Researcher: The target is a protein of the polyketide cyclase/dehydrase and lipid transport family.

Target sequence: MTVSFTCRTRLAMTPEQAFDLSRSVDVHLGSMAKSRERAVAGVTAGLMTLGDTVTWRARHFGLPVRMTSRITQYSFPESFTDEQQRGPFRAFRHVHEFLPDPAGPDGSLPDSSGPDGGGTLMLDHVEFTAPLGILGRLVEKAFLGRYMQHLIEERNSYLQGLG

Starting minibinder: SEEERALRRARRELLEILERAKEKGNDKAVKRVQRYIDAIDNGDAEFLQKHGIPVWLLIYAYQNGDLFDDDDDFFAQ

Co-folded model of the target and the binder:
């Protein structure tokens, strides 16, 4: 069973800035304060690059969840991909894209008097496969998809506040 | 059926978790896990659908050895 969704977020920063914030362990931890997320292994602070891993431990529904992610594709400043190496899903892949956005954060055309470059249209393509068996019996696929999308949207709102 | 086997496997793991919660004296965990087991035994499909993610994550955390960690009492909610 595969679930996929795409989030589209306008950021008031350059694609280079958005790329670096999105690969920052420190920014991720700040964005996930409700889940009490911690980096417990791998790259536990700073910026991740191709081949780096990080193990997150967070609380969801009052329960500890541990997940190890690896950067499997990396093309600065346009895109990078992280994939679960170990975690609650059978598979999890998150493609981050950072497109120049001359319209700016609210969709209006940028004023030529503004700072260097326009904004960024950030795309989050998330695809995951739930484990077979118990997950198929106990978890509604649409609900899990909406929960995961909500988590990404909260992260993205945090990034918007940094811009 | 595959569904019935999956539920029996989940119930078996929940029973192991229940015993561990009792050993730790964690009354909140005992109550929560017992509700999950009861829902399986009663065929309470509505409850299982509503709580499926917590049940899945509970079993996952148990399999990882992450339950009842002294630093993070995740049943305190």
């Amino acid at each position: 069973m595969t679930v996929s969704f795409t989030c589209r977020t306008r950021l008031a920063m350059t694609p280079e800035q958005a790329f670096d914030l999105s690969r920052s362990v420190d920014v991720h931890l700040g964005s996930m304060a409700k889940s009490r997320e911690r980096a417990v292994a791998g790259v536990t602070a700073g910026l991740m690059t191709l081949g780096d891993t990080v193990t997150w431990r967070a609380r969801h529904f009052g329960l500890p969840v541990r997940m190890t992610s690896r950067i499997t594709q990396y093309s600065f400043p346009e895109s990078f991909t992280d994939e679960q190496q170990r975690g609650p899903f059978r598979a999890f892949r998150h493609v981050h894209e950072f497109l120049p956005d001359p319209a700016g954060p609210d969709g209006s055309l940028p004023d030529s008097s503004g700072p260097d470059g326009g904004g960024t249209l950030m795309l989050d393509h998330v695809e995951f496969t739930a484990p077979l068996g118990i997950l198929g019996r106990l978890v509604e696929k649409a609900f899990l998809g909406r929960y995961m999308q909500h988590l990404i949207e909260e992260r993205n709102s945090y990034l918007q506040g940094l811009g | 059926s595959e569904e019935e086997r999956a539920l029996r496997r989940a119930r078996r793991e929940l029973l192991e978790i229940l015993e561990r919660a009792k050993e730790k004296g964690n009354d909140k965990a005992v109550k929560r896990v017992q509700r999950y087991i009861d829902a399986i035994d009663n065929g309470d499909a509505e409850f299982l659908q509503k709580h499926g993610i917590p049940v899945w994550l509970l079993i996952y955390a148990y399999q990882n050895g992450d339950l009842f960690d002294d630093d993070d009492d995740f049943f305190a909610q």

Modeller: All structures here, and all judgements of whether binding rises, falls or holds, are computed rather than measured.

Researcher: The first candidate makes G52→F and I53→N in the binder's third helix. G52 hydrogen-bonds backbone to backbone with target L138, and I53 rests against target F61, V139, F143 and L144.

Modeller: Predicted affinity decreases sharply, and no reliable binding pose emerges. Asparagine probably suits that greasy pocket poorly, though phenylalanine might also crowd it.

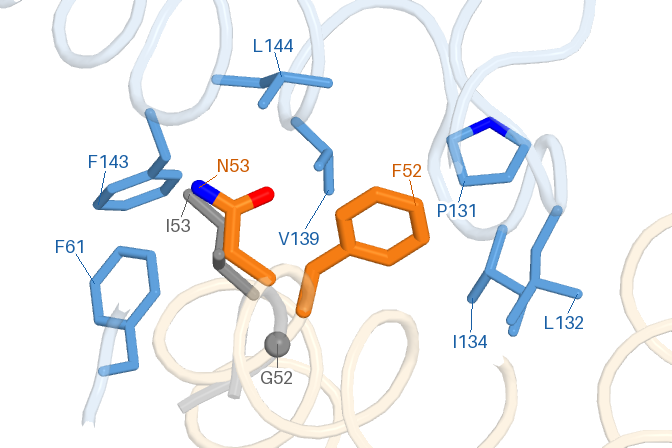
G52→F and I53→N near target F61, V139, F143 and L144, with old side chains gray, new ones orange and target residues blue. These views use one predicted model apiece and draw its polar contacts as dashes; a bond that most other predictions lack is treated as absent in the text.

Researcher: What about L67→K and F75→Y in the binder's tail loop? L67 only grazes target L63, and F75 has no lasting target contact.

Modeller: This comes out far behind in the prediction, with no dependable placement. Such sparse original contacts don't explain why.

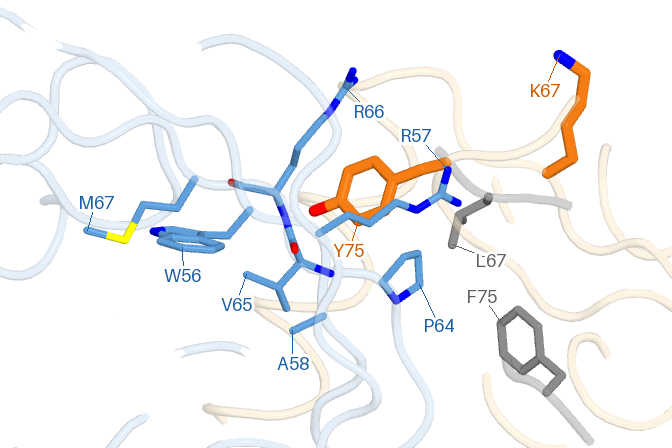
L67→K and F75→Y overlaid on the earlier pose, near target P64, V65 and R66.

Researcher: Also in the tail, D66→S and F74→Y? D66 touches target P64 and forms a salt bridge with target R66, while F74 leans on target L63.

Modeller: It underperforms in silico. Y74 keeps its contact, but S66 hardly reaches either partner, and binder N64 loses a hydrogen bond to target R66. The tail may be less well anchored, although binder D69 picks up the salt bridge.

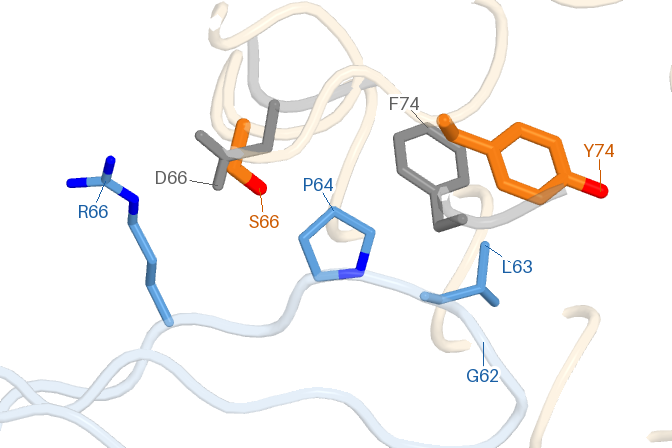
D66→S and F74→Y near target L63, P64 and R66, with the old binder overlaid on the new pose.

Researcher: And D66→N with Q49→Y? Q49, in the third helix, touches and hydrogen-bonds to target E140.

Modeller: Predicted affinity falls steeply, and the pose becomes uncertain. Losing the aspartate's charge or the glutamine's hydrogen bond could matter, but I can't separate them.

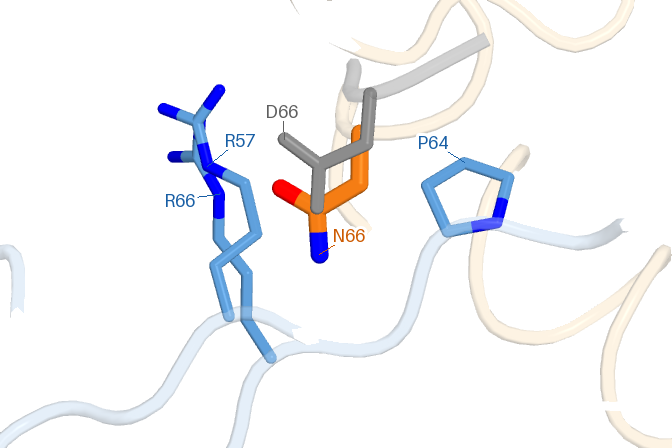
D66→N near target R57, P64 and R66.

Researcher: Next are L48→K and L57→Y in the third helix. L48 touches target L138, and L57 lies against target F61, L63 and V65.

Modeller: The prediction is about level, so the starting design stays. The binder shifts: K48 retains L138 and hydrogen-bonds to the backbone of target R137, while Y57 keeps L63 and V65 and hydrogen-bonds to the backbone of target P64 and R66. Losses elsewhere, including G52's hydrogen bond, may offset these gains.

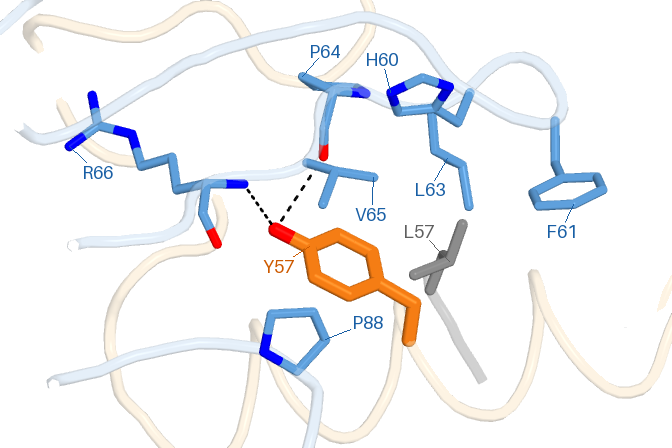
L57→Y among target L63, P64, V65, R66 and P88.

Researcher: How do R9→F and Q77→E fare? R9, in the first helix, has no persistent target contact, and Q77, at the tail's tip, brushes target F61 and G62.

Modeller: The pair outperforms in silico and becomes the best design so far. F9 settles against I134 and L135 on a target helix, while E77 only skims target R59. Covering those hydrophobic side chains is the likelier benefit, though neither substitution appears alone.

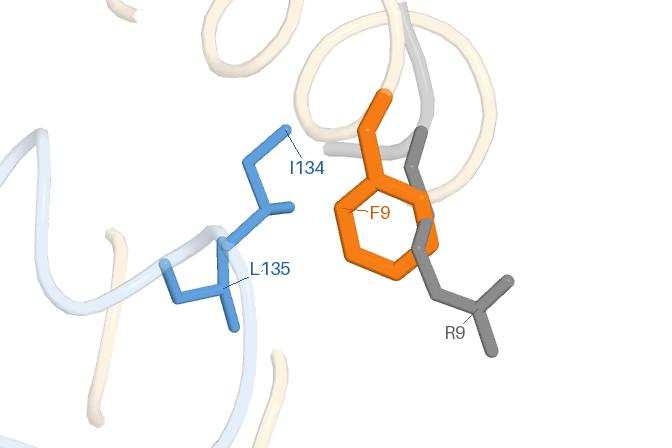
R9→F beside target I134 and L135.

Researcher: On that background, G52→I and I53→L? G52 now scarcely meets target L138, and I53 contacts target F61, F143 and L144.

Modeller: Predicted affinity increases, and both substitutions carry forward. I52 nestles among target L135, L138, V139 and F143, while L53 keeps the old partners and adds target Y147. Isoleucine seems to fill space that glycine left empty, and leucine, branching farther from the backbone, may reach deeper.

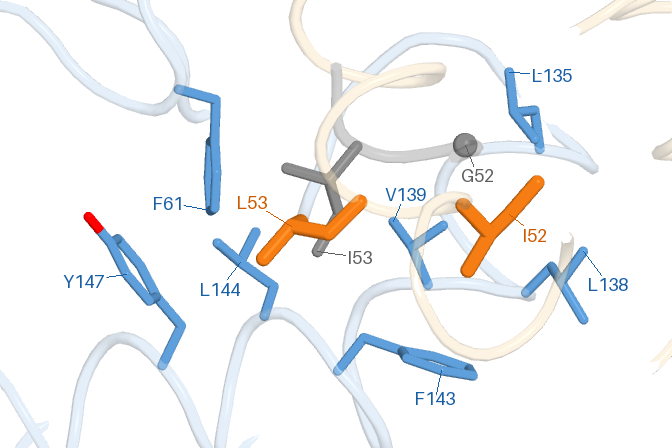
G52→I and I53→L among target F61, L135, L138, V139, F143, L144 and Y147.

Researcher: Then P54→A and Q63→E, in the same helix? P54 sits against target F61, and Q63 is marginally in touch with target L132.

Modeller: Predicted affinity is essentially unchanged, so neither is kept. A54 only grazes target F61 and L63, and E63 remains peripheral. New backbone hydrogen bonds from the tail to target R59 may compensate for lost packing.

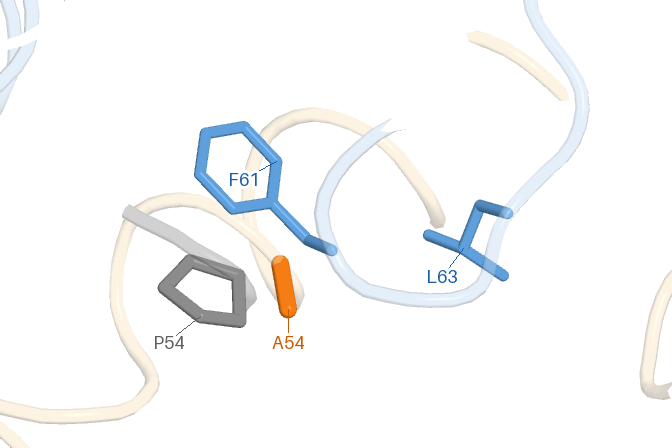
P54→A beside target F61 and L63.

Researcher: What happens with F9→Q and D73→Q? F9 now covers target L135, and D73, in the tail, has no regular partner.

Modeller: The candidate underperforms badly in silico. Q73 touches target R59 and hydrogen-bonds to it through its own backbone, but Q9 trades L135 for target I134. Binder W56, in the third helix, also loses its hydrogen bond to target P131. Polar glutamine is probably a poor cover for L135.

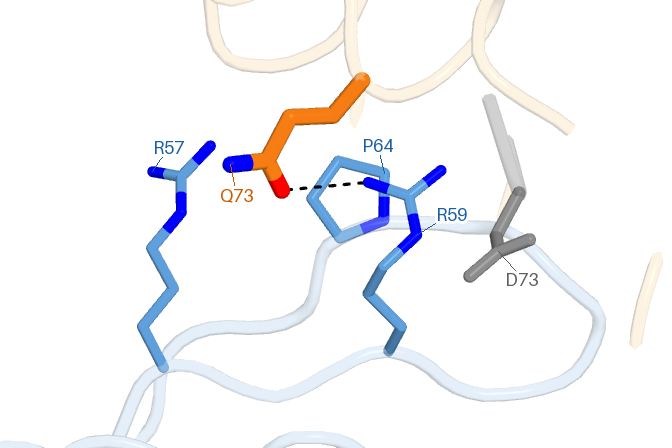
D73→Q near target R57, R59 and P64, with the old binder overlaid on the new pose.

Researcher: Consider I52→A and F74→L. I52 contacts target L135, L138, V139 and F143, and F74 touches target L63 and P64.

Modeller: That lands well behind in the prediction. A52 retains only L138, L74 hardly engages the target, and W56 again loses its hydrogen bond. Both side chains shrink, so reduced hydrophobic burial at either site could be responsible.

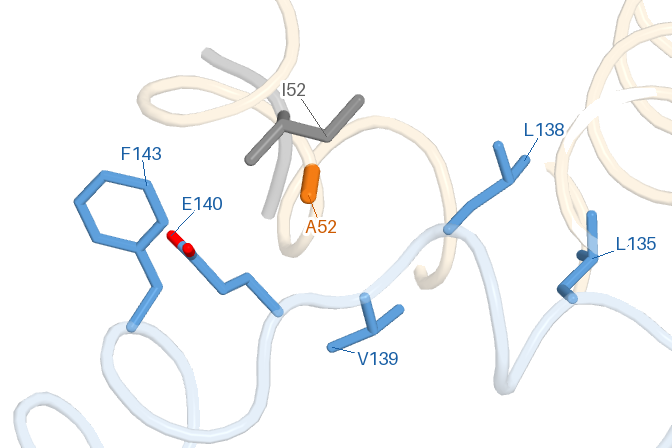
I52→A near target L135, L138, V139 and F143.

Researcher: And E2→F with L57→D? E2, at the start of the first helix, touches target I134, while L57 rests on target H60, L63 and V65.

Modeller: There is a large decrease in predicted affinity, with no trustworthy pose. Burying a carboxylate against leucine and valine is costly, so I suspect D57, without clearing F2.

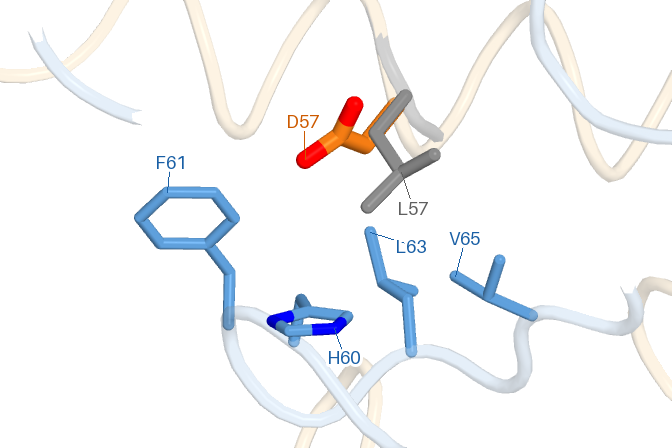
L57→D overlaid on the earlier pose, near target H60, F61, L63 and V65.

Researcher: How about I52→V and D66→L? I52 sits in its hydrophobic cluster, and D66 by now just brushes target P64.

Modeller: It trails by a wide margin in the prediction. V52 holds only target F143, and L66 makes glancing contact with target P64 and R66. Valine may be too short, as alanine seemed to be, though removing the tail's charge could contribute.

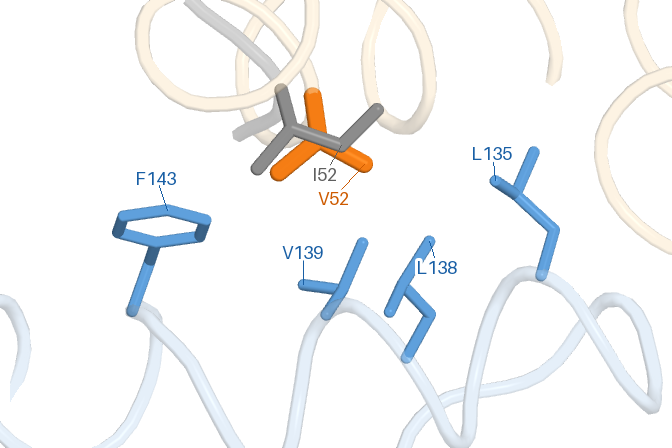
I52→V near target L135, L138, V139 and F143.

Researcher: What of A61→L, late in the third helix, with D66→E? Both old residues lie at the fringe of target P64.

Modeller: This comes out ahead in the prediction and is now the best design so far. L61 reaches target L63, E66 lightly touches target R86, and binder D73 gains a backbone hydrogen bond to target R59. Leucine plausibly extends the hydrophobic contact while glutamate preserves the charge, but their shares are unresolved.

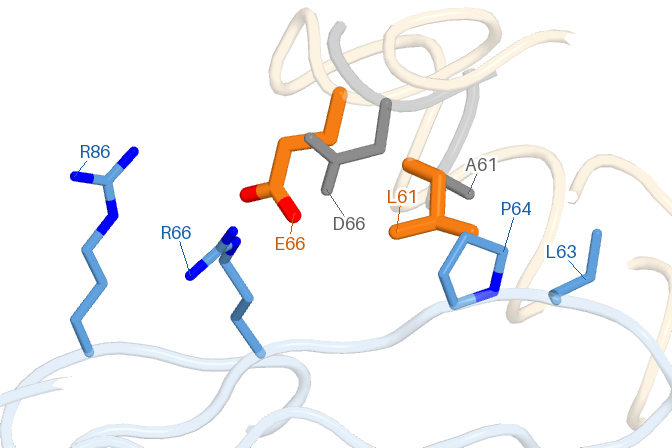
A61→L and D66→E near target L63, P64, R66 and R86.

Researcher: In the first helix, E3→V and L15→V? E3 skims target L138, and L15 makes no consistent target contact.

Modeller: It performs about equally in silico and isn't adopted. V3 still only skims L138 and V15 stays out of the interface, which probably explains the tolerance.

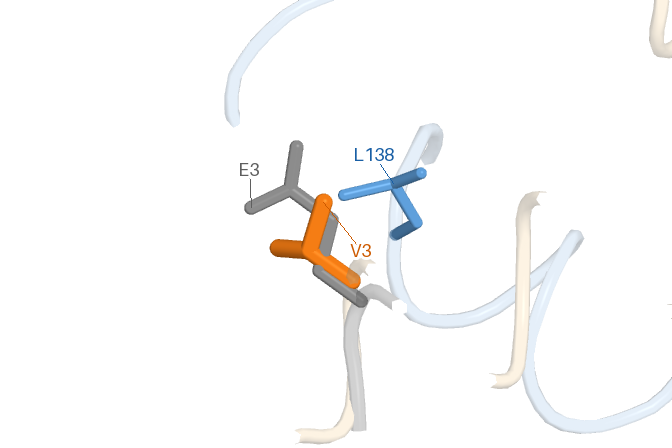
E3→V beside target L138.

Researcher: Take R5→E and L57→E. R5, in the first helix, lies against target I134, and L57 against target L63 and V65.

Modeller: Predicted affinity drops heavily, and no convincing pose remains. Reversing the charge at position 5 may matter, but the result echoes L57→D. Position 57 appears to accommodate leucine or tyrosine far more readily than an acid.

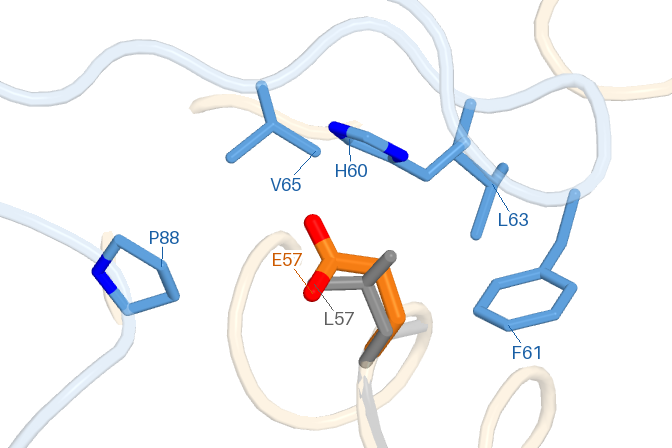
L57→E overlaid on the earlier pose, near target F61, L63, V65 and P88.

Researcher: And L53→I with Y60→F? L53 contacts target F61, F143, L144 and Y147. Y60, in the same helix, lies on target G87 and P88 and hydrogen-bonds to the G87 backbone.

Modeller: The pair comes out behind in the prediction. I53 no longer reaches Y147, and F60 adds contact with target P131 but lacks the hydroxyl for the hydrogen bond. Either loss could account for it.

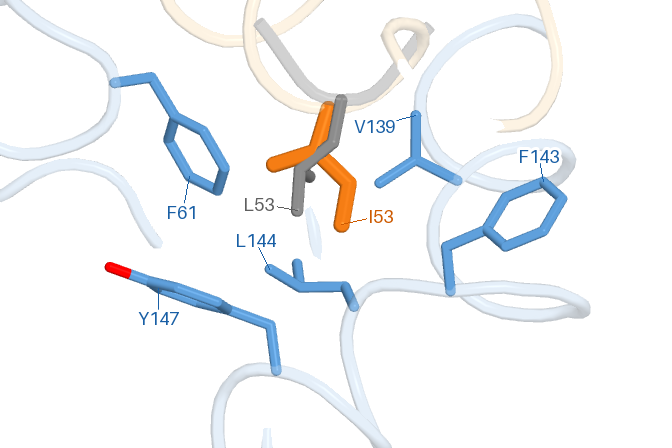
L53→I among target F61, V139, F143, L144 and Y147.

Researcher: What about F9→M and L53→V? F9 still covers target L135, and L53 occupies the pocket reaching to target Y147.

Modeller: Predicted affinity decreases. M9 keeps L135, whereas V53, like isoleucine, misses Y147. That again suggests leucine's reach matters, although flexible methionine may also cover L135 less well.

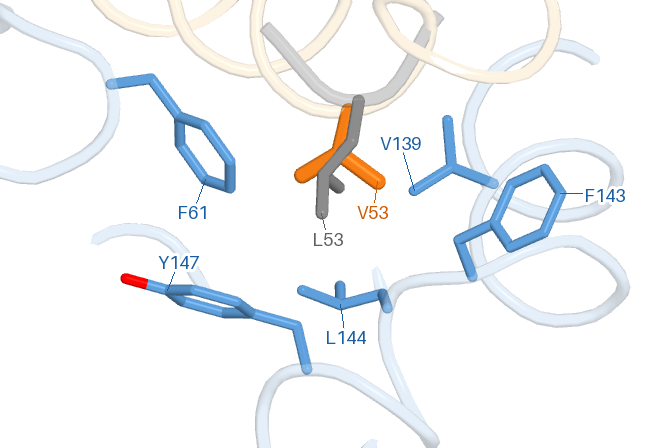
L53→V among target F61, V139, F143, L144 and Y147.

Researcher: Which design is best overall?

Modeller: The one carrying R9→F, G52→I, I53→L, A61→L, D66→E and Q77→E. It far outperforms the start in silico, with a confidently modelled interface.

Final sequence: SEEERALRFARRELLEILERAKEKGNDKAVKRVQRYIDAIDNGDAEFLQKHILPVWLLIYLYQNGELFDDDDDFFAE

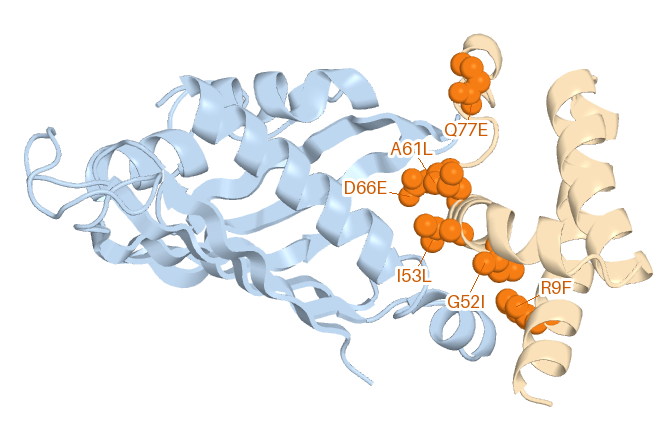
The final complex, with the target pale blue, the binder pale orange and side chains that differ from the start as orange spheres.

Researcher: What does this target want from a binder?

Modeller: The predictions favor a closely fitted hydrophobic face, centred on the binder's third helix. Isoleucine at 52 fills the space among target L135, L138, V139 and F143, and leucine at 53 reaches past target F61 to Y147. W56, never varied, spans target P88, L132, L135, V139 and L144 and hydrogen-bonds to the P131 backbone. Uncharged, bulky side chains at 57 and 61 cover target L63, while tyrosine at 60 offers both a ring for target P88 and a hydroxyl for the G87 backbone. In the first helix, phenylalanine at 9 covers target L135. In the tail, an acidic residue at 66, near the target's arginines, is preferred.

The predictions disfavor acids at 57, polar residues at 9 or 53, smaller side chains at 52, and isoleucine or valine in place of L53. Since substitutions came in pairs, each of these preferences is an inference.